How do you grip a surface where small, greasy side chains sit among long, charged ones? That is the problem posed by this helical site on a stress-response A/B barrel domain-containing protein from leotiomyceta. A binder has to cover its alanines and valines while accommodating the lysines, glutamates and arginine nearby.

The target sequence: MLRVPKMAPIERITLFKVPKAEDRARILEQYKVLAKTAVKDGKPYILSAAAGESFPDPRNRGFNISVKTTFASMEDMEYYDKECEAHKALKAVAGPAKEDVLTTYFESVL

The starting design, a 90-residue minibinder: GLSPEERKAAATRLYLKFVVEANKEDDPEKSEKSPNFQKLVPVLKQMADSKDREERELALLLARFLSASGFAGNVGPILEKLEAAAKADQ

Folding the sequences together gives this model.
Amino acid sequence: MLRVPKMAPIERITLFKVPKAEDRARILEQYKVLAKTAVKDGKPYILSAAAGESFPDPRNRGFNISVKTTFASMEDMEYYDKECEAHKALKAVAGPAKEDVLTTYFESVL
Amino acid sequence: GLSPEERKAAATRLYLKFVVEANKEDDPEKSEKSPNFQKLVPVLKQMADSKDREERELALLLARFLSASGFAGNVGPILEKLEAAAKADQ
Repeated sequence: MLRVPKMAPIERITLFKVPKAEDRARILEQYKVLAKTAVKDGKPYILSAAAGESFPDPRNRGFNISVKTTFASMEDMEYYDKECEAHKALKAVAGPAKEDVLTTYFESVL
Repeated sequence: GLSPEERKAAATRLYLKFVVEANKEDDPEKSEKSPNFQKLVPVLKQMADSKDREERELALLLARFLSASGFAGNVGPILEKLEAAAKADQ
């Protein structure tokens, strides 16, 4: 075989703990902008995105915003994390508002 | 004039730069003087008059965030027009 098999997509989950409802609304509105504006080399590169306020559940451990983003590769996930201007704007909104954040990323076994 | 794609790109660049700037500034009156913001508002106004639905939808998202973030005096009339257009588009 002369070609390397394509890598599986990278799934990313980000959870925020955001005490103020007004801040949660502002973060979610900025995610709508991110979904429409995130580009790499002028092209959309995020394969899919979901963001919302978490339903109440004691297992949430106080994290009340859930975000899932999907990338074609680790390179694209690292670009999102370090270079993407749309994500920098999101972090500028979320950073002062959040009490805590948990981010994890993985290849699905399914 | 600019194409819908060129206006969307311009608004996006100006908006994203402005949001980062404004996060570093506590006084919205100082943020209103930003060249990025001052250039953005006329572009949003042009987008609100566009026949291109995607252009209007992007402008709506940007105007909503700006209005909710303390800039309602600058974008409120634009937002009202965009909200009305979005309702009619359904």

Nothing here is measured in a lab; structures and outcomes alike are computed predictions. The binder meets the target with its helices 1 and 4. Each trial mutates the parent sequence, meaning the best binder so far, and the contact partners named are always target residues.

## Trial 1: L58H

Leu58, on helix 4, only grazes the target's Thr37. The predicted verdict on L58H is much worse binding. Histidine brushes Lys36 and Thr37, and the binder's Phe65 gains contact with Gln30. These small changes don't explain so large a loss.

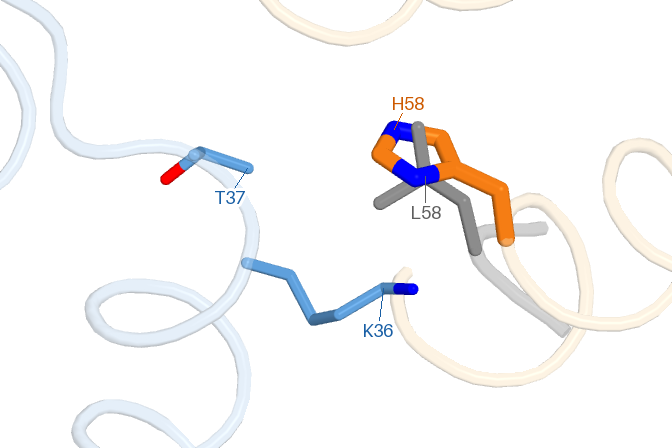
L58H beside target Lys36 and Thr37, with the old side chain gray, the new one orange and target residues blue. Each close-up shows one of several predicted models, with close polar atoms joined by dashes; the text goes by what most predictions agree on, which may be fewer bonds.

## Trial 2: N23M+L62Y+R64K

Asn23, on helix 1, hydrogen-bonds to the backbone of target Ala92. On helix 4, Leu62 rests on Val33, while Arg64 has no steady partner. Carrying these mutations, the binder is predicted to bind far worse than the parent sequence. No reliable pose emerges, and the blame can't be assigned to any one change.

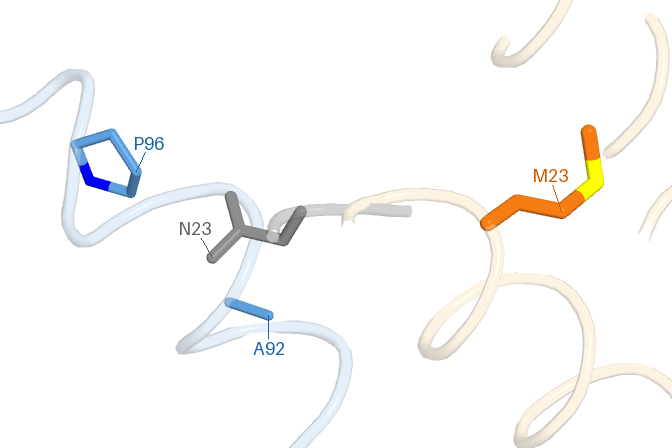
N23M near target Ala92 and Pro96, with the variant laid onto the earlier pose.

## Trial 3: F65A

The ring of Phe65, on helix 4, lies against target Arg26 and Val93. With F65A, the modelled grip tightens greatly, and this becomes the parent sequence. Alanine only skims Glu29 and Val33, and the binder's Asn23 loses its hydrogen bond. A gain despite lost contacts suggests that the ring was too bulky for this spot.

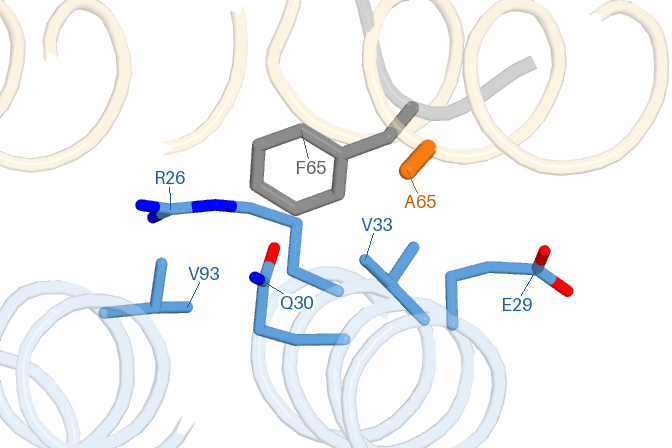
F65A among target Arg26, Glu29, Gln30, Val33 and Val93.

## Trial 4: L62R

Leu62 sits against target Val33. Set against the parent sequence, L62R shows far inferior predicted binding. The variant has no dependable pose, plausibly because a charged side chain is costly to bury against valine.

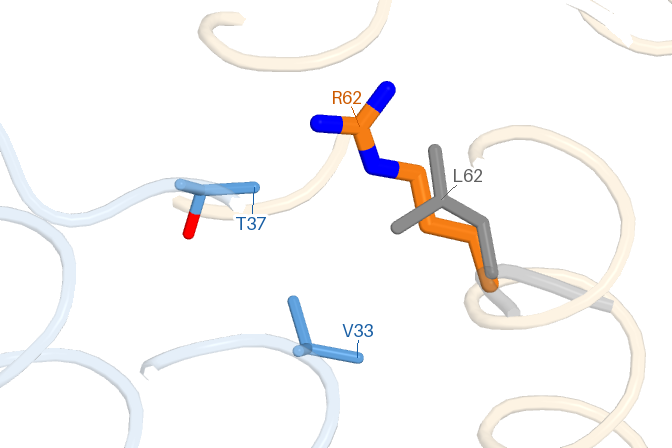
L62R beside target Val33 and Thr37.

## Trial 5: Y15F+L16M+L61A

On helix 1, Tyr15 hydrogen-bonds to target Gln30 and leans on Val33, while Leu16 meets Glu85 and Ala86. Leu61, on helix 4, spans Lys32, Val33 and Lys36. The computed verdict is about the same binding, so the parent sequence stays.

Phe15 still covers Gln30 and Val33, Met16 meets Thr37 and Ala86, and Ala61 keeps only Lys36. Elsewhere, the binder's Glu57 gains a salt bridge to Lys36. The tyrosine hydroxyl looks dispensable, though gains may be masking losses.

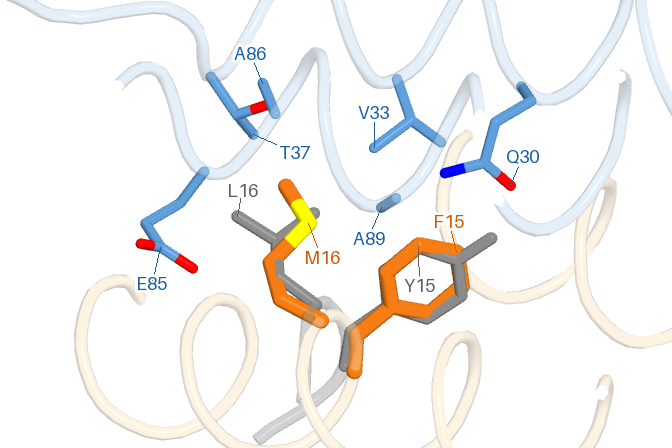
L16M and Y15F with target Gln30, Val33, Thr37, Glu85, Ala86 and Ala89.

## Trial 6: Y15P+R64K+S69T

Tyr15 engages target Gln30 and Val33, while Arg64 and Ser69, on helix 4, lightly touch Glu29 and Arg26 respectively. With these mutations, the binder's expected binding is severely impaired. Pro15 has no steady contact, and Lys64 and Thr69 only graze the target. Proline is the natural suspect, since it removes the aromatic ring and disrupts helices, but it isn't tested alone.

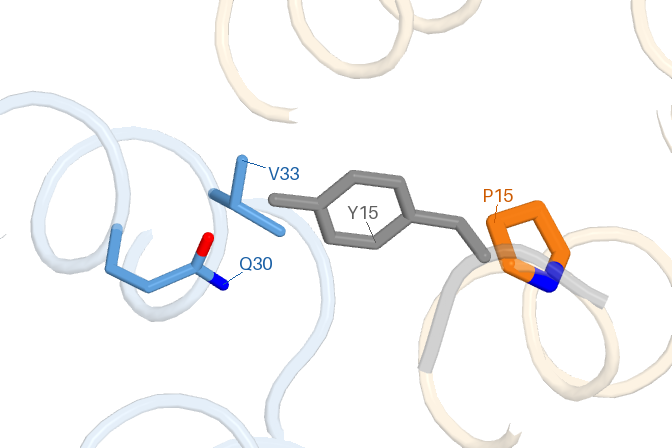
Y15P beside target Gln30 and Val33.

## Trial 7: V19T

Val19, on helix 1, rests on target Ala89. The predicted grip of V19T neither tightens nor loosens appreciably, and the mutation is not kept. Threonine makes the same contact, probably because it has nearly the same branched shape as valine.

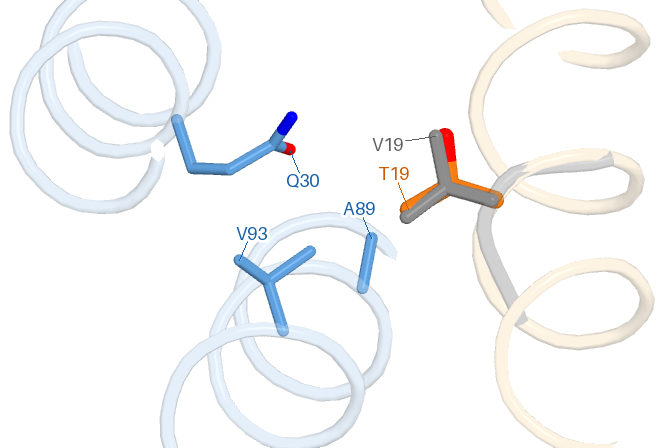
V19T with target Gln30, Ala89 and Val93.

## Trial 8: L16A+L61I+S69N

Leu16 contacts target Glu85 and Ala86, Leu61 covers Lys32, Val33 and Lys36, and Ser69 skims Arg26. Compared with the parent sequence, this variant's computed binding is far inferior.

Ile61 keeps the same partners, Asn69 hydrogen-bonds to Arg26, and the binder's Glu57 pairs with Lys36. Ala16, however, hardly reaches the target. The new polar contacts may be unable to make up for lost packing at position 16.

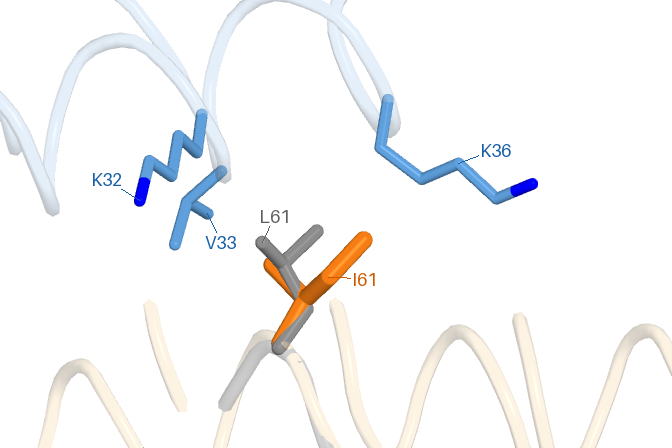
L61I against target Lys32, Val33 and Lys36.

## Trial 9: L62M

Leu62 has target Val33 as its partner. The predicted verdict on L62M is improved binding, and it joins F65A in the parent sequence. Methionine stays on Val33, while the binder's Ala65 settles against Glu29 and its Tyr15 and Leu61 shed some packing. A flexible, unbranched, nonpolar chain may let the helices seat more comfortably.

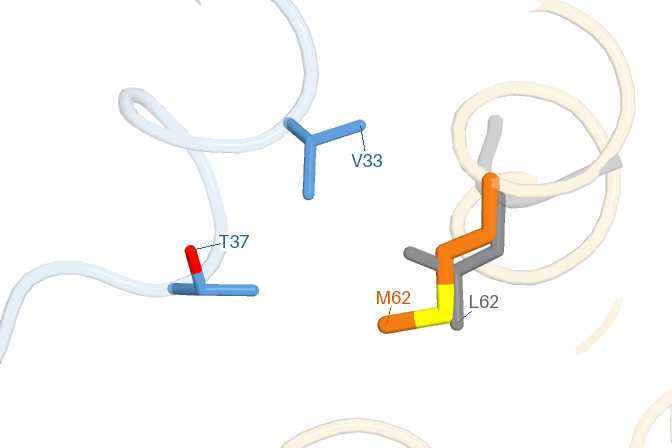
L62M beside target Val33 and Thr37.

## Trial 10: L16N

Leu16 lies against target Glu85 and Ala86. Carrying L16N, the binder is predicted to bind much more weakly. It has no convincing pose. Asparagine is close to leucine in size but polar, which suggests that this position needs hydrophobic character.

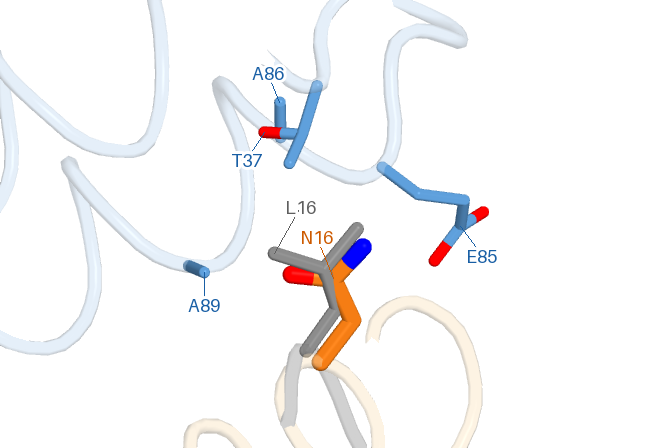
L16N, laid onto the earlier pose, with target Thr37, Glu85, Ala86 and Ala89.

## Trial 11: Y15L

Tyr15 offers its hydroxyl to target Gln30 and packs against Val33. With Y15L, the modelled grip loosens sharply. The binder shifts position, and Leu15 meets target Met7 instead. Since phenylalanine is tolerated in trial 5, the flat aromatic ring seems to matter more than greasiness alone.

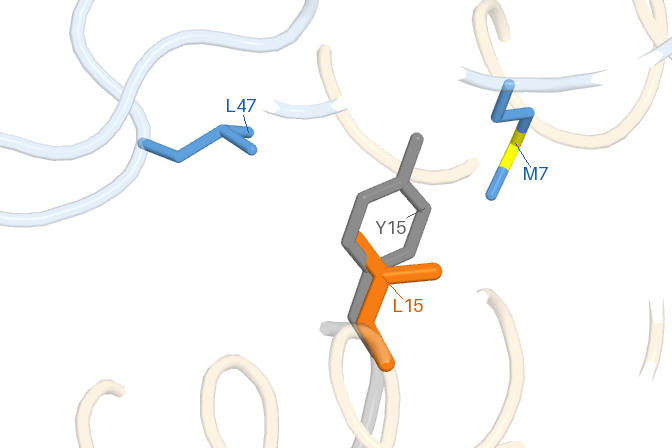
Y15L near target Met7 and Leu47, with the old binder laid onto the new pose.

## Trial 12: S69D

Ser69 now rests against target Arg26. Next to the parent sequence, S69D is essentially indistinguishable in predicted binding and is left behind. Aspartate forms a salt bridge with Arg26, but the attraction may only repay the cost of pulling water off both charges.

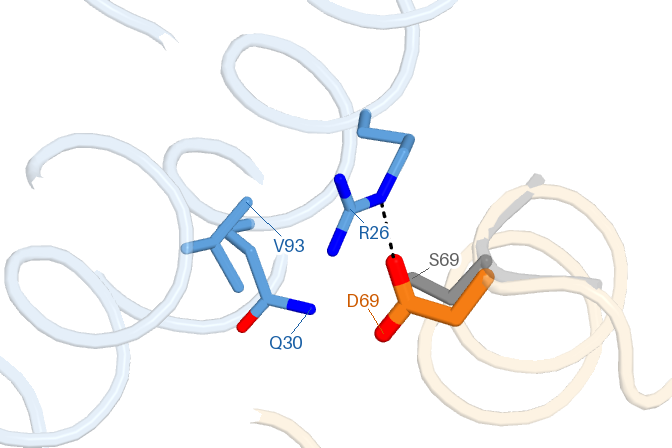
S69D with target Arg26, Gln30 and Val93.

## Trial 13: A65R

Ala65 sits against target Glu29. The computed verdict on A65R is far worse binding. Although arginine could in principle pair with that glutamate, no trustworthy pose results. As with phenylalanine, there is probably too little room.

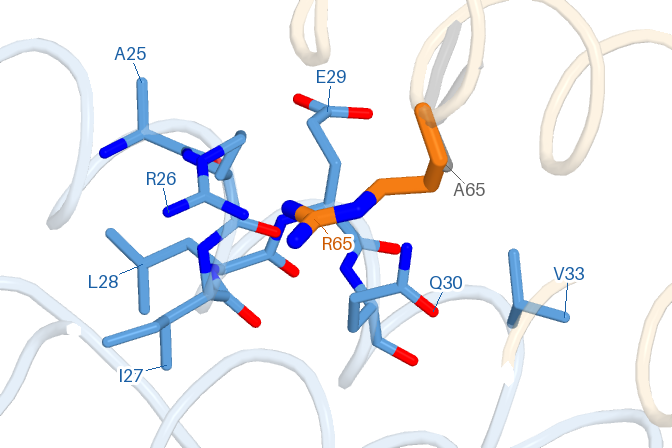
A65R, laid onto the earlier pose, near target Arg26, Glu29, Gln30 and Val33.

## Trial 14: N23L

Asn23 now contacts target Ala92 and Val93. With N23L, the binder's expected binding falls below that of the parent sequence. Leucine meets Ala92 and Pro96, and the backbone of binder Ala68 gains a hydrogen bond to Arg26. The contacts don't clearly explain the decline.

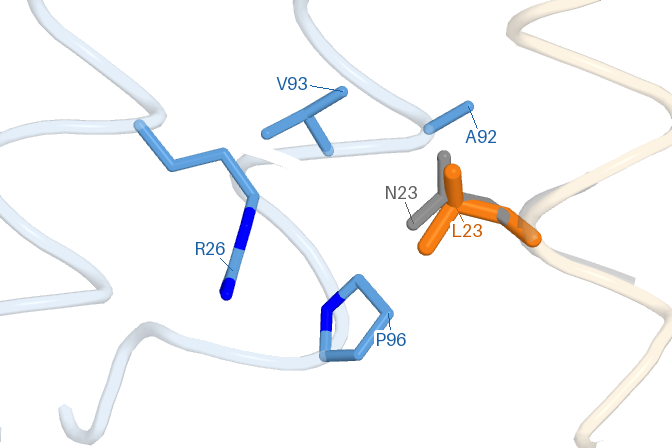
N23L with target Arg26, Ala92, Val93 and Pro96.

## Trial 15: N23A+D26G+A68V

Asn23 touches target Ala92 and Val93, the binder's loop residue Asp26 has no steady partner, and Ala68, on helix 4, meets target Arg26. The predicted grip tightens, and all three mutations enter the parent sequence.

Ala23 keeps Ala92, Gly26 stays out of contact, and Val68 reaches both Arg26 and Glu29. Valine may help by covering the carbon stems of those charged side chains, but its contribution isn't isolated.

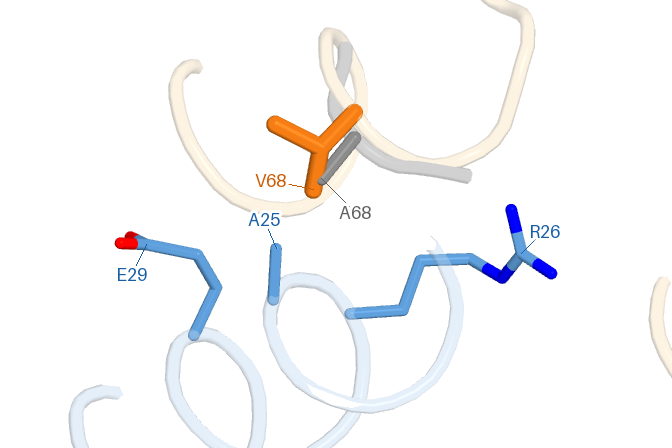
A68V beside target Ala25, Arg26 and Glu29.

## Trial 16: L16I+L58F+A65Y

Leu16 meets target Glu85 and Ala86, Leu58 brushes Lys36 and Thr37, and Ala65 rests on Glu29. Set against the parent sequence, the variant is far inferior in modelled binding. Its pose is uncertain. Tyrosine at position 65 would fit the pattern of crowding there, though either other mutation could contribute.

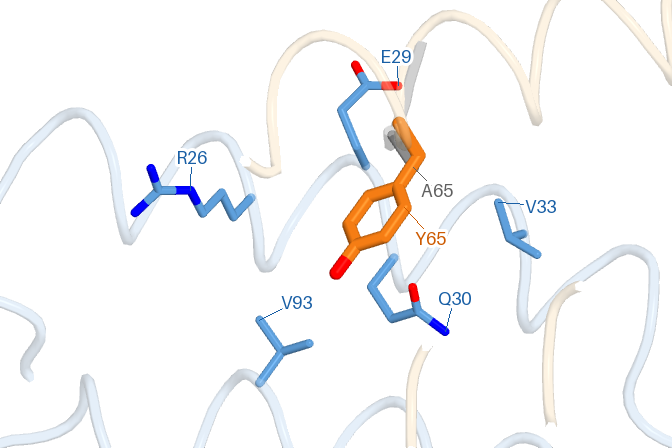
A65Y among target Arg26, Glu29, Gln30, Val33 and Val93.

## Trial 17: R64F

Arg64 sits near target Lys32, another positive charge. The predicted verdict on R64F is worse binding. Phenylalanine lies against Glu29, while the binder's Val68 and Phe71 gain contacts with Ala25 and Val93 respectively. Removing a like charge and adding packing would ordinarily help, so the contacts leave this loss unexplained.

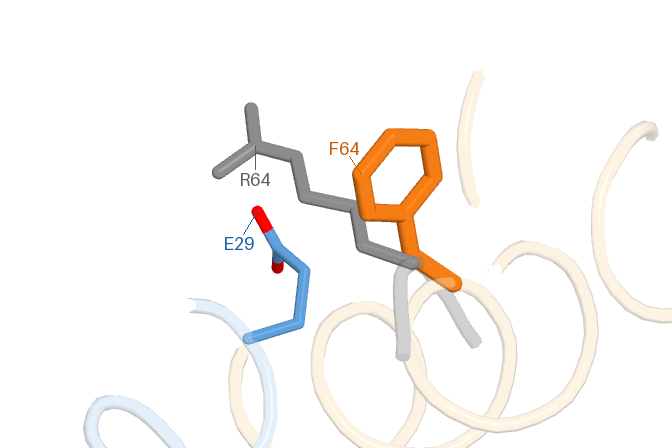
R64F beside target Glu29.

## What this target wants

The best design overall comes from trial 15. It carries N23A+D26G+L62M+F65A+A68V and is predicted to bind far better than the start, with a confidently modelled interface.

Its sequence: GLSPEERKAAATRLYLKFVVEAAKEGDPEKSEKSPNFQKLVPVLKQMADSKDREERELALLMARALSVSGFAGNVGPILEKLEAAAKADQ

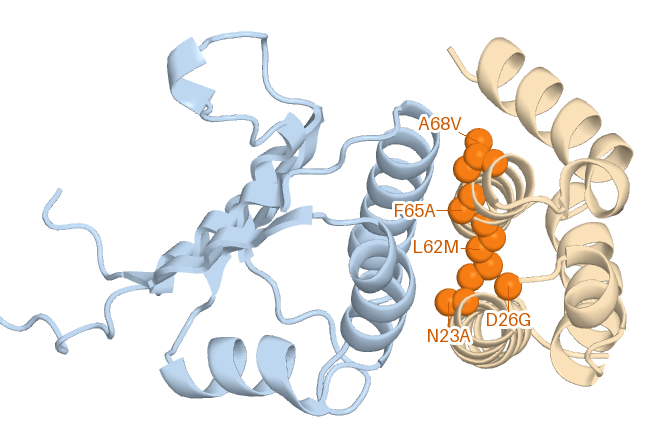
The final complex, with the target pale blue, the binder pale orange and side chains that differ from the start as orange spheres.

On binder helix 1, the predictions favor an aromatic ring at position 15 against target Gln30 and Val33, and a sizeable nonpolar side chain such as leucine at 16 against Glu85 and Ala86. Valine or threonine serves at 19, sharing target Ala89 with the binder's Val20. The binder's Thr12 and Ala23 flank this strip, on target Thr37 and Ala92.

On helix 4, they favor methionine at 62 over target Val33 and, above all, a small residue at 65. Binder Leu61 lies along target Lys32 and Lys36, and Val68, favored as part of a group, covers Arg26 and Glu29.

The predictions argue against bulk at binder position 65, arginine at 62, a small or polar residue at 16, and losing the ring at 15. Histidine at 58, leucine at 23 and phenylalanine at 64 also fare poorly. For all the charge around this site, variants with added salt bridges bring no computed gain, and well-fitted nonpolar side chains appear to matter more.